# Fitting a minibinder to a Streptomyces DUF403 protein

A leucine sits exposed on a helix of the target, a DUF403 domain-containing protein from Streptomyces. It belongs to a hydrophobic patch with a rim of charged and polar side chains.

Target sequence: MGEDGYRLLGRHRQERGTALGALADLVCSTAREADRLHGKLRRHAAHVRDRLDDTLNPRVDPALIPACGLLTSTGHTTDLHAARFAQQMNQLTLVLESYQAAVRRTGV

Starting 65-residue minibinder: HFRRSDYEFAERLARLGELDPEAFAKILRRPGLFSPDFLRLVKRRLKPDSEGADIVDDVLDAYAA

Modelled complex:
Amino acid sequence: MGEDGYRLLGRHRQERGTALGALADLVCSTAREADRLHGKLRRHAAHVRDRLDDTLNPRVDPALIPACGLLTSTGHTTDLHAARFAQQMNQLTLVLESYQAAVRRTGV
Amino acid sequence: HFRRSDYEFAERLARLGELDPEAFAKILRRPGLFSPDFLRLVKRRLKPDSEGADIVDDVLDAYAA
């Protein structure tokens, strides 16, 4: 969404009690949650990177590599956050499409 | 298991259901995006005999089919 789209969205959020205002509020709140979940995913991905960096470091004692697997628990956690973020982006896409359709309907 | 953000999203969806049932229906009818438990959460935020509540029931009935 461009800068003009952000300004229009902000204006519509101020129109309390309208369908367009409710859609704008949905878009903004869903996008804010997507940003939060993206931050969480990035933090877990950094932990995976650190585990891989440790394995690639020739100075790390090979006896310290976990017998249960390199990424088993950290990989599962990162995959769960990736799935949550992907679901959030699907919801954002849907509410944004509904908002844009409502804007076109109102502007026509 | 629902987090605070899920409850807030459900409340905002319910508000849309009160103001624009057609837009609400189009959002809710996207297959695979909303769990039945989440749809029940949204319904609890709607007036019991409202058009929005009927839409949620129709979507939930499709899951049972």

That leucine, Leu26, lay under the binder's first helix, while the second helix and the following loop covered target Leu94. All structures and outcomes here were computed, and none was checked by experiment. Each trial mutated the incumbent, the best binder so far.

## 1. Leu33→Val

Binder loop residue Leu33 touched target Asn90, Gln91 and Leu94. With valine, predicted binding went up, and the mutation was kept. Val33 retained only the Leu94 contact, so a compact side chain may simply have fitted better beside the polar rim.

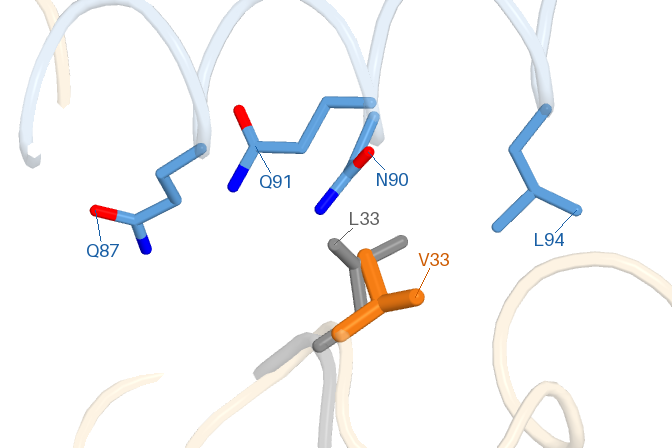
Leu33→Val, old side chain gray and new orange, with target Asn90, Gln91 and Leu94 in blue. These views use one predicted model apiece and draw its polar contacts as dashes; some don't hold up in repeat predictions, and the text doesn't count them.

## 2. Arg3→Gln, Phe9→Met

Arg3, in the binder's opening loop, lay near the target's positive Arg36, Lys40 and Arg84. First-helix Phe9 touched target Leu26, Gln91 and Val95. The modelled variant was probably indistinguishable from the incumbent, which stayed. Gln3 made no lasting contact and Met9 reached only Leu26, so reduced repulsion may have offset reduced packing.

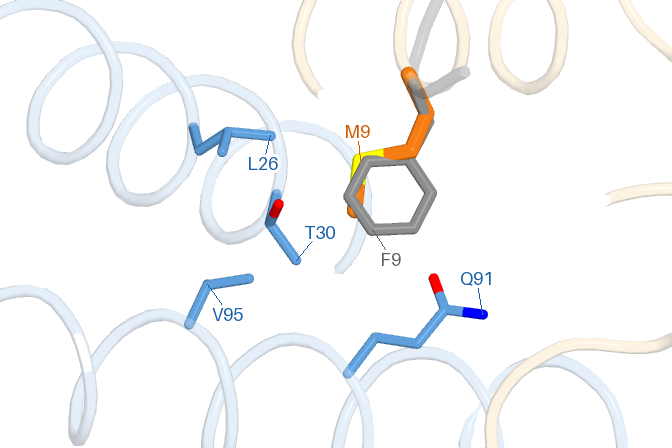
Phe9→Met beside target Leu26, Gln91 and Val95.

## 3. Phe9→Asn

A small amide replaced the ring spanning target Leu26, Gln91 and Val95. The change was predicted to reduce affinity and was dropped. Asn9 hydrogen-bonded to target Ser29, while binder Arg12 lost its salt bridge to target Asp25. In this background, the new bond apparently could not repay the losses.

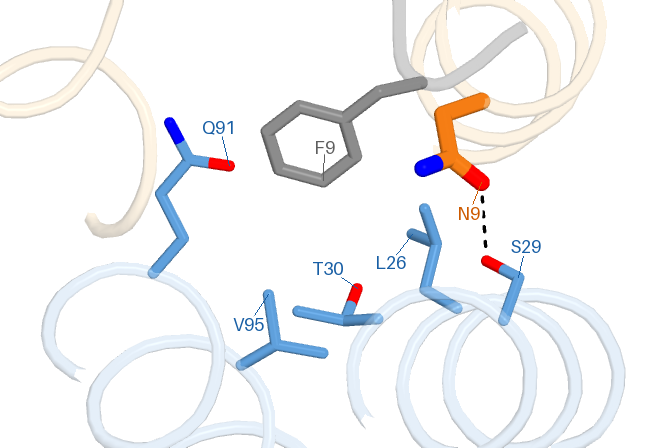
Phe9→Asn beside target Leu26, Ser29 and Gln91.

## 4. Leu19→Glu

Leu19, ending the binder's first helix, rested on target Gly17, Thr18 and Ala19. Predicted affinity declined sharply, so leucine stayed. No reliable pose emerged, perhaps because burying a carboxylate against this uncharged surface was too costly.

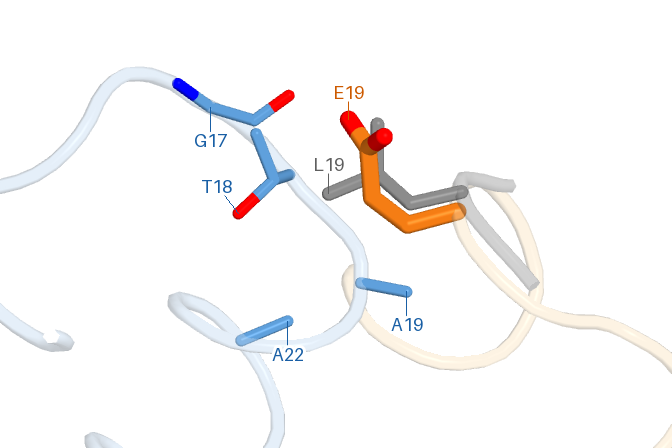
Leu19→Glu beside target Gly17, Thr18 and Ala19.

## 5. Arg3→Ser

Binder Arg3 leaned on target Arg84, close to Arg36 and Lys40. With serine, predicted binding stayed put, as did the incumbent. Ser3 found no stable partner, suggesting that removing this charge gained little by itself.

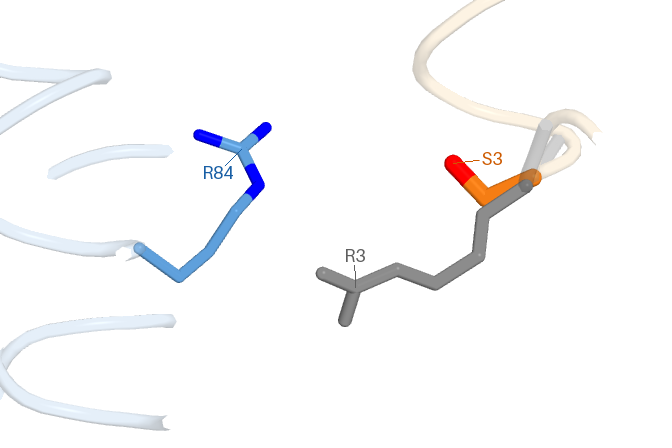
Arg3→Ser near target Arg84.

## 6. Arg12→Leu, Leu19→Ala, Ile27→Met

On the binder's first helix, Arg12 formed a salt bridge with target Asp25 and touched Leu26 and Ser29, while Leu19 covered target Gly17 through Ala19. Second-helix Ile27 met target Leu94 and Ser98. The variant was modelled as probably tighter and became the incumbent.

Leu12 lay against target Asp25 and Leu26, binder Ala19 against target Ala19, and Met27 against target Leu94 and Val95. Binder Glu8 gained a salt bridge to target Arg32. The helices may have seated more snugly, though no single mutation can take the credit.

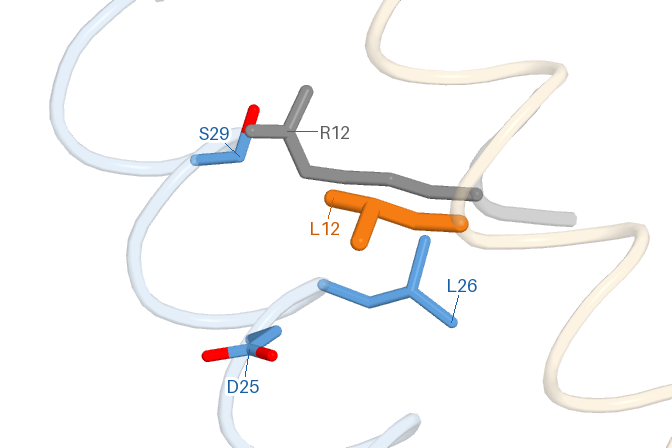
Arg12→Leu beside target Asp25, Leu26 and Ser29.

## 7. Glu18→Arg

Glu18, on the binder's first helix, had no regular target partner. Predicted affinity held steady, and the incumbent remained. Arg18 found no partner either, which probably explains why reversing the charge mattered so little.

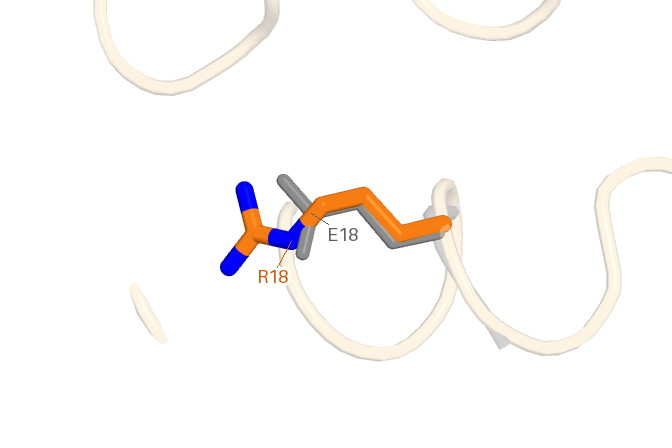
Glu18→Arg, with no target residue close enough to draw.

## 8. Arg15→Glu

First-helix Arg15 touched target Ala22 and formed a salt bridge with target Asp25, despite the target's nearby Arg16. Predicted binding went down, so arginine stayed. Glu15 faced Asp25 with a like charge, probably turning attraction into repulsion, and binder Glu8 lost its salt bridge too.

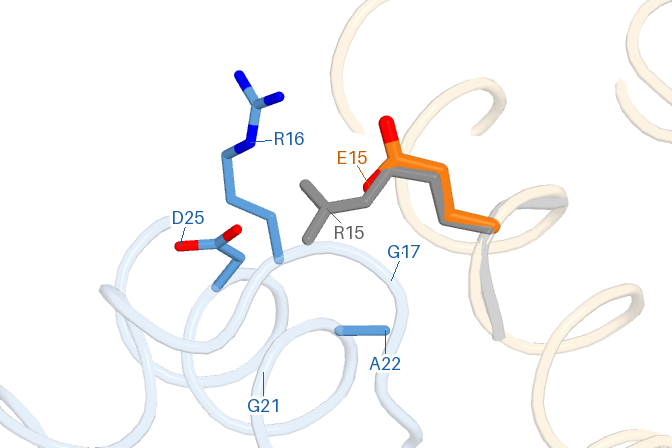
Arg15→Glu beside target Arg16, Ala22 and Asp25.

## 9. Ala23→Gly

Ala23, on the binder's second helix, only grazed target Arg105. The modelled variant was probably no different from the incumbent and was set aside. Gly23 lost that faint contact, which apparently contributed little.

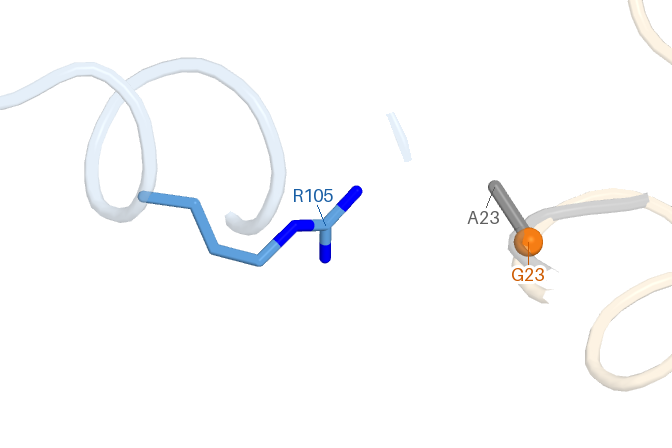
Ala23→Gly near target Arg105.

## 10. Arg3→Asn, Ser5→Lys, Val33→Tyr

Binder Arg3 sat near target Arg36, and first-helix Ser5 hydrogen-bonded to target Glu33. Val33 now touched target Gln91 and Leu94, its backbone bonding to Gln87 and Gln91. The combination was predicted to reduce affinity greatly and was discarded.

Asn3 had no stable contact, Lys5 lost the hydrogen bond and approached the target's positive Arg32, and Tyr33 kept only Leu94. Repulsion and a loosened loop may both have contributed.

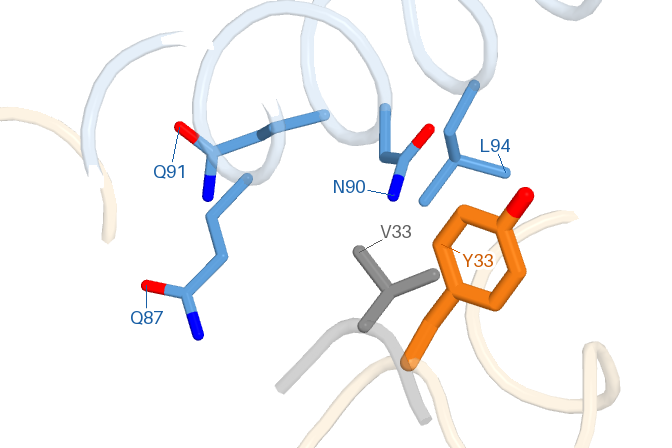
Val33→Tyr beside target Gln87, Gln91 and Leu94.

## 11. Arg3→Tyr, Glu8→Gln, Asp20→Leu

Binder Arg3 neighboured target Arg36, and Glu8 paired with target Arg32. Asp20, between the binder's first two helices, touched target Ala19 and paired with Arg105. Predicted affinity fell steeply, and the incumbent stood. The binder could not be placed reliably, so removal of the acids facing those arginines is only a plausible cause.

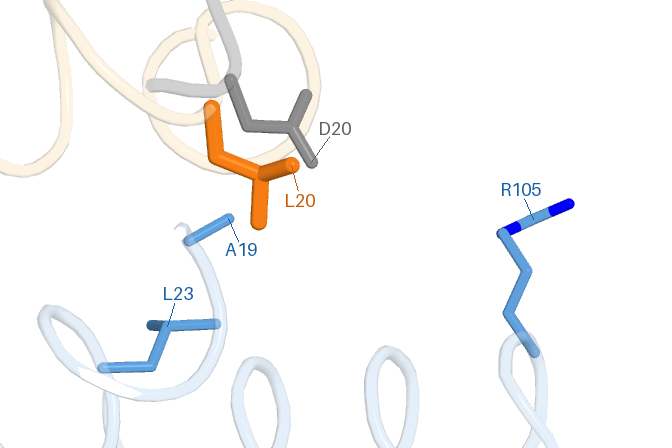
Asp20→Leu beside target Ala19, Leu23 and Arg105.

## 12. Phe9→Asn, Ala23→Val

Binder Phe9 still covered target Leu26, Gln91 and Val95, and Ala23 brushed target Arg105. Predicted binding went up, and both mutations were carried forward.

Asn9 hydrogen-bonded to target Ser29 and this time also touched Leu26. Val23 grazed target Leu23 and Arg105, while binder Met27 gained target Leu23 and Ser98. Asn9 had hurt in trial 3, so either Val23 or the mutations from trial 6 presumably changed the balance.

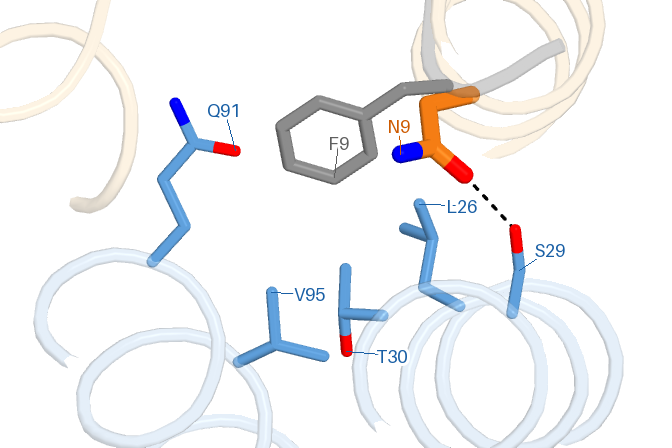
Phe9→Asn beside target Leu26, Ser29 and Val95.

## 13. Leu12→Met, Leu16→Asn

Along the binder's first helix, Leu12 lay on target Asp25 and Leu26, and Leu16 on target Ala19 and Leu23. The variant was modelled as probably far looser and was dropped. It gave no trustworthy pose. A polar amide at hydrophobic position 16 is the likelier culprit, but the mutations were not tested separately.

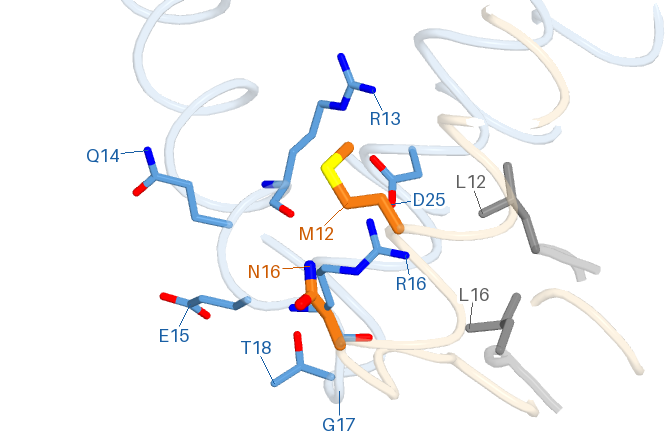
Leu12→Met and Leu16→Asn laid onto the earlier pose, near target Arg16, Gly17, Thr18 and Asp25.

## 14. Arg3→Glu

Binder Arg3 now formed a salt bridge with target Glu33 while remaining near Arg36. The reversal was predicted to be affinity-neutral and was not kept. Glu3 paired with target Arg84 instead, apparently an even trade.

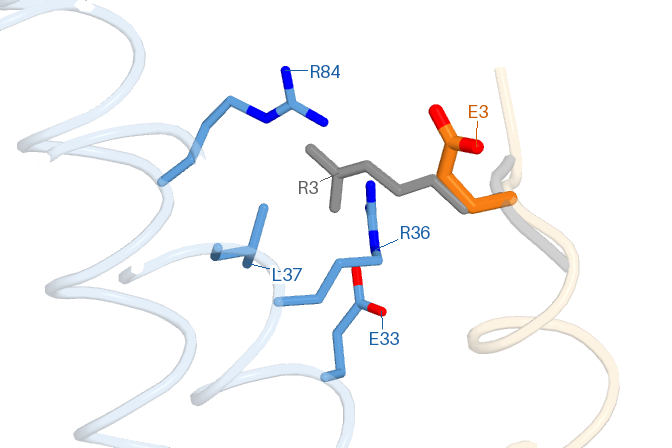
Arg3→Glu among target Glu33, Arg36 and Arg84.

## 15. Leu12→Ile, Arg15→Ile

Binder Leu12 touched target Asp25 and Leu26. Arg15 paired with that aspartate, touched target Ala22 and hydrogen-bonded to the backbone of target Arg16. Predicted affinity held steady, leaving the incumbent in place. Ile12 added target Ala22, and Ile15 rested on target Gly17 and Ala22, so packing may have replaced the lost polar interactions.

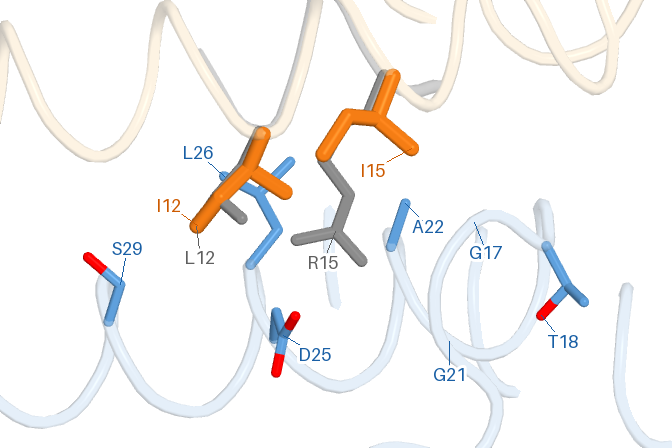
Leu12→Ile and Arg15→Ile beside target Gly17, Ala22, Asp25 and Leu26.

## 16. Arg3→Trp, Asn9→Tyr

Binder Arg3 paired with target Glu33, and Asn9 met target Leu26 and Ser29. Predicted binding went down, and neither mutation was kept. Trp3 found no lasting contact, while Tyr9 retained Leu26 and hydrogen-bonded to target Gln91 instead of Ser29. Binder Glu8 lost its salt bridge, hinting that the added bulk shifted the helix.

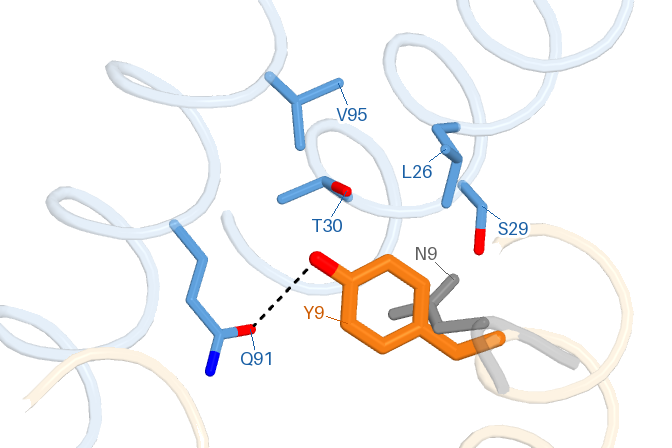
Asn9→Tyr beside target Leu26, Ser29 and Gln91.

## 17. Arg3→Trp, Glu8→Gln, Val33→His

Binder Arg3 and Glu8 paired with target Glu33 and Arg32, while Val33's backbone bonded to target Gln87 and Gln91. The combination was predicted to reduce affinity and was rejected. Trp3 disengaged, Gln8 merely brushed target Ser29, and His33 gained target Asn90 but lost the Gln87 bond. The missing polar interactions probably outweighed the new packing.

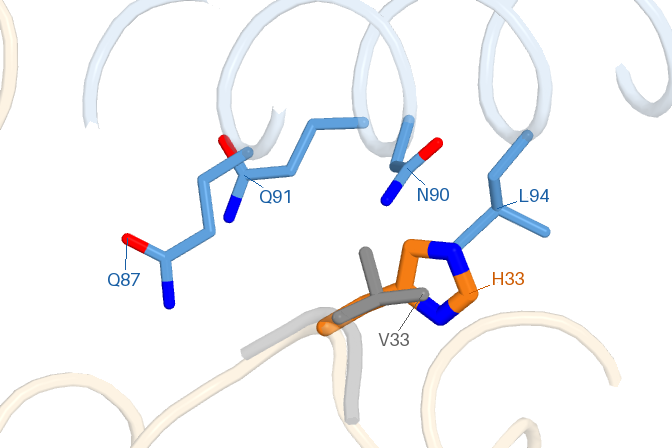
Val33→His beside target Gln87, Asn90 and Gln91.

## 18. Arg3→Phe, Val33→Leu

Binder Arg3 paired with target Glu33, and Val33 nestled against target Gln91 and Leu94. Predicted affinity declined, so the incumbent stayed. Phe3 skimmed target Arg84, while Leu33 kept the backbone bonds but shifted its packing from target Gln91 to Asn90. This fits the preference for valine in trial 1, although Phe3 may share the blame.

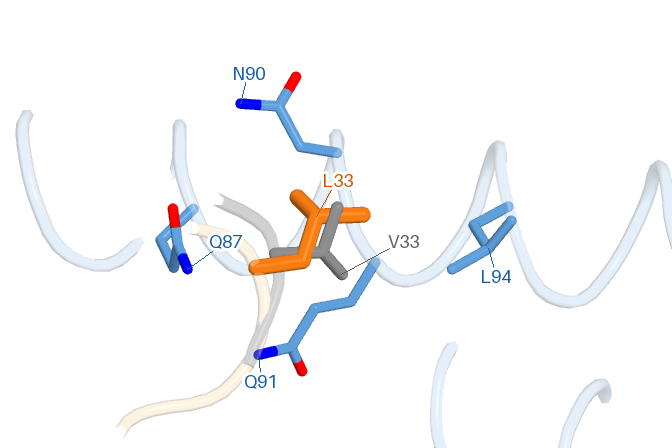
Val33→Leu beside target Asn90, Gln91 and Leu94.

## 19. Leu13→Tyr, Leu16→Phe

First-helix Leu13 touched target Leu26, and Leu16 touched target Ala19 and Leu23. The variant was modelled as probably looser and was not kept. Tyr13 added target Val95 and a hydrogen bond to Gln91, and Phe16 retained its partners. However, binder Ser5, Glu8 and Asn9 all lost contacts, suggesting that the rings displaced the start of the helix.

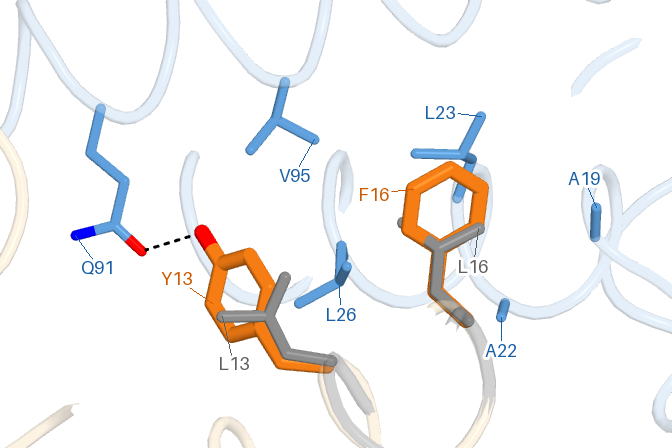
Leu13→Tyr and Leu16→Phe beside target Ala19, Leu23, Leu26 and Gln91.

## What this target wants

The best design came from trial 12 and was predicted to bind far better than the start. It carried Phe9→Asn, Arg12→Leu, Leu19→Ala, Ala23→Val, Ile27→Met and Leu33→Val.

Final sequence: HFRRSDYENAELLARLGEADPEVFAKMLRRPGVFSPDFLRLVKRRLKPDSEGADIVDDVLDAYAA

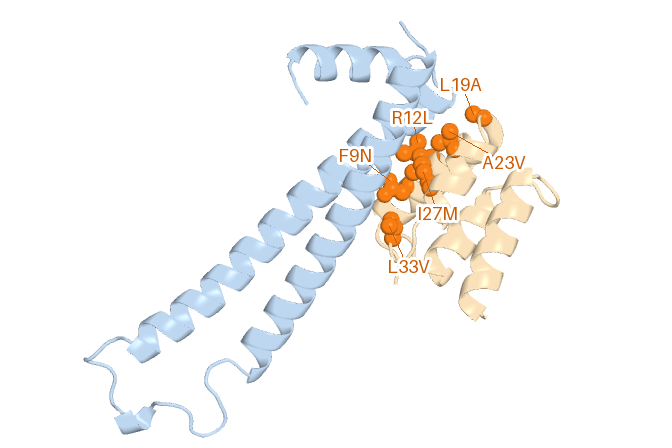
The final complex, target pale blue and binder pale orange, with mutated side chains as orange spheres.

The predictions favor a nonpolar core of moderate size: binder leucines 12, 13 and 16 over target Ala19, Leu23 and Leu26, with Met27 reaching target Leu94 and Val95. In the loop, they favor compact Val33 beside Phe34, with backbone hydrogen bonds to target Gln87 and Gln91.

At the rim, they favor complementary charges, with binder Glu8, Arg15 and Arg30 facing target Arg32, Asp25 and Glu97, although isoleucines at 12 and 15 together did about as well. The value of binder Asn9 appeared to depend on its surroundings, while positions 3 and 18 tolerated charge reversal.

They disfavor acids at binder positions 15 and 19. On evidence from combined mutations only, they also discourage a polar residue at 16, aromatic rings at 13, 16 or 33, lysine at 5, and removal of the acids at 8 and 20.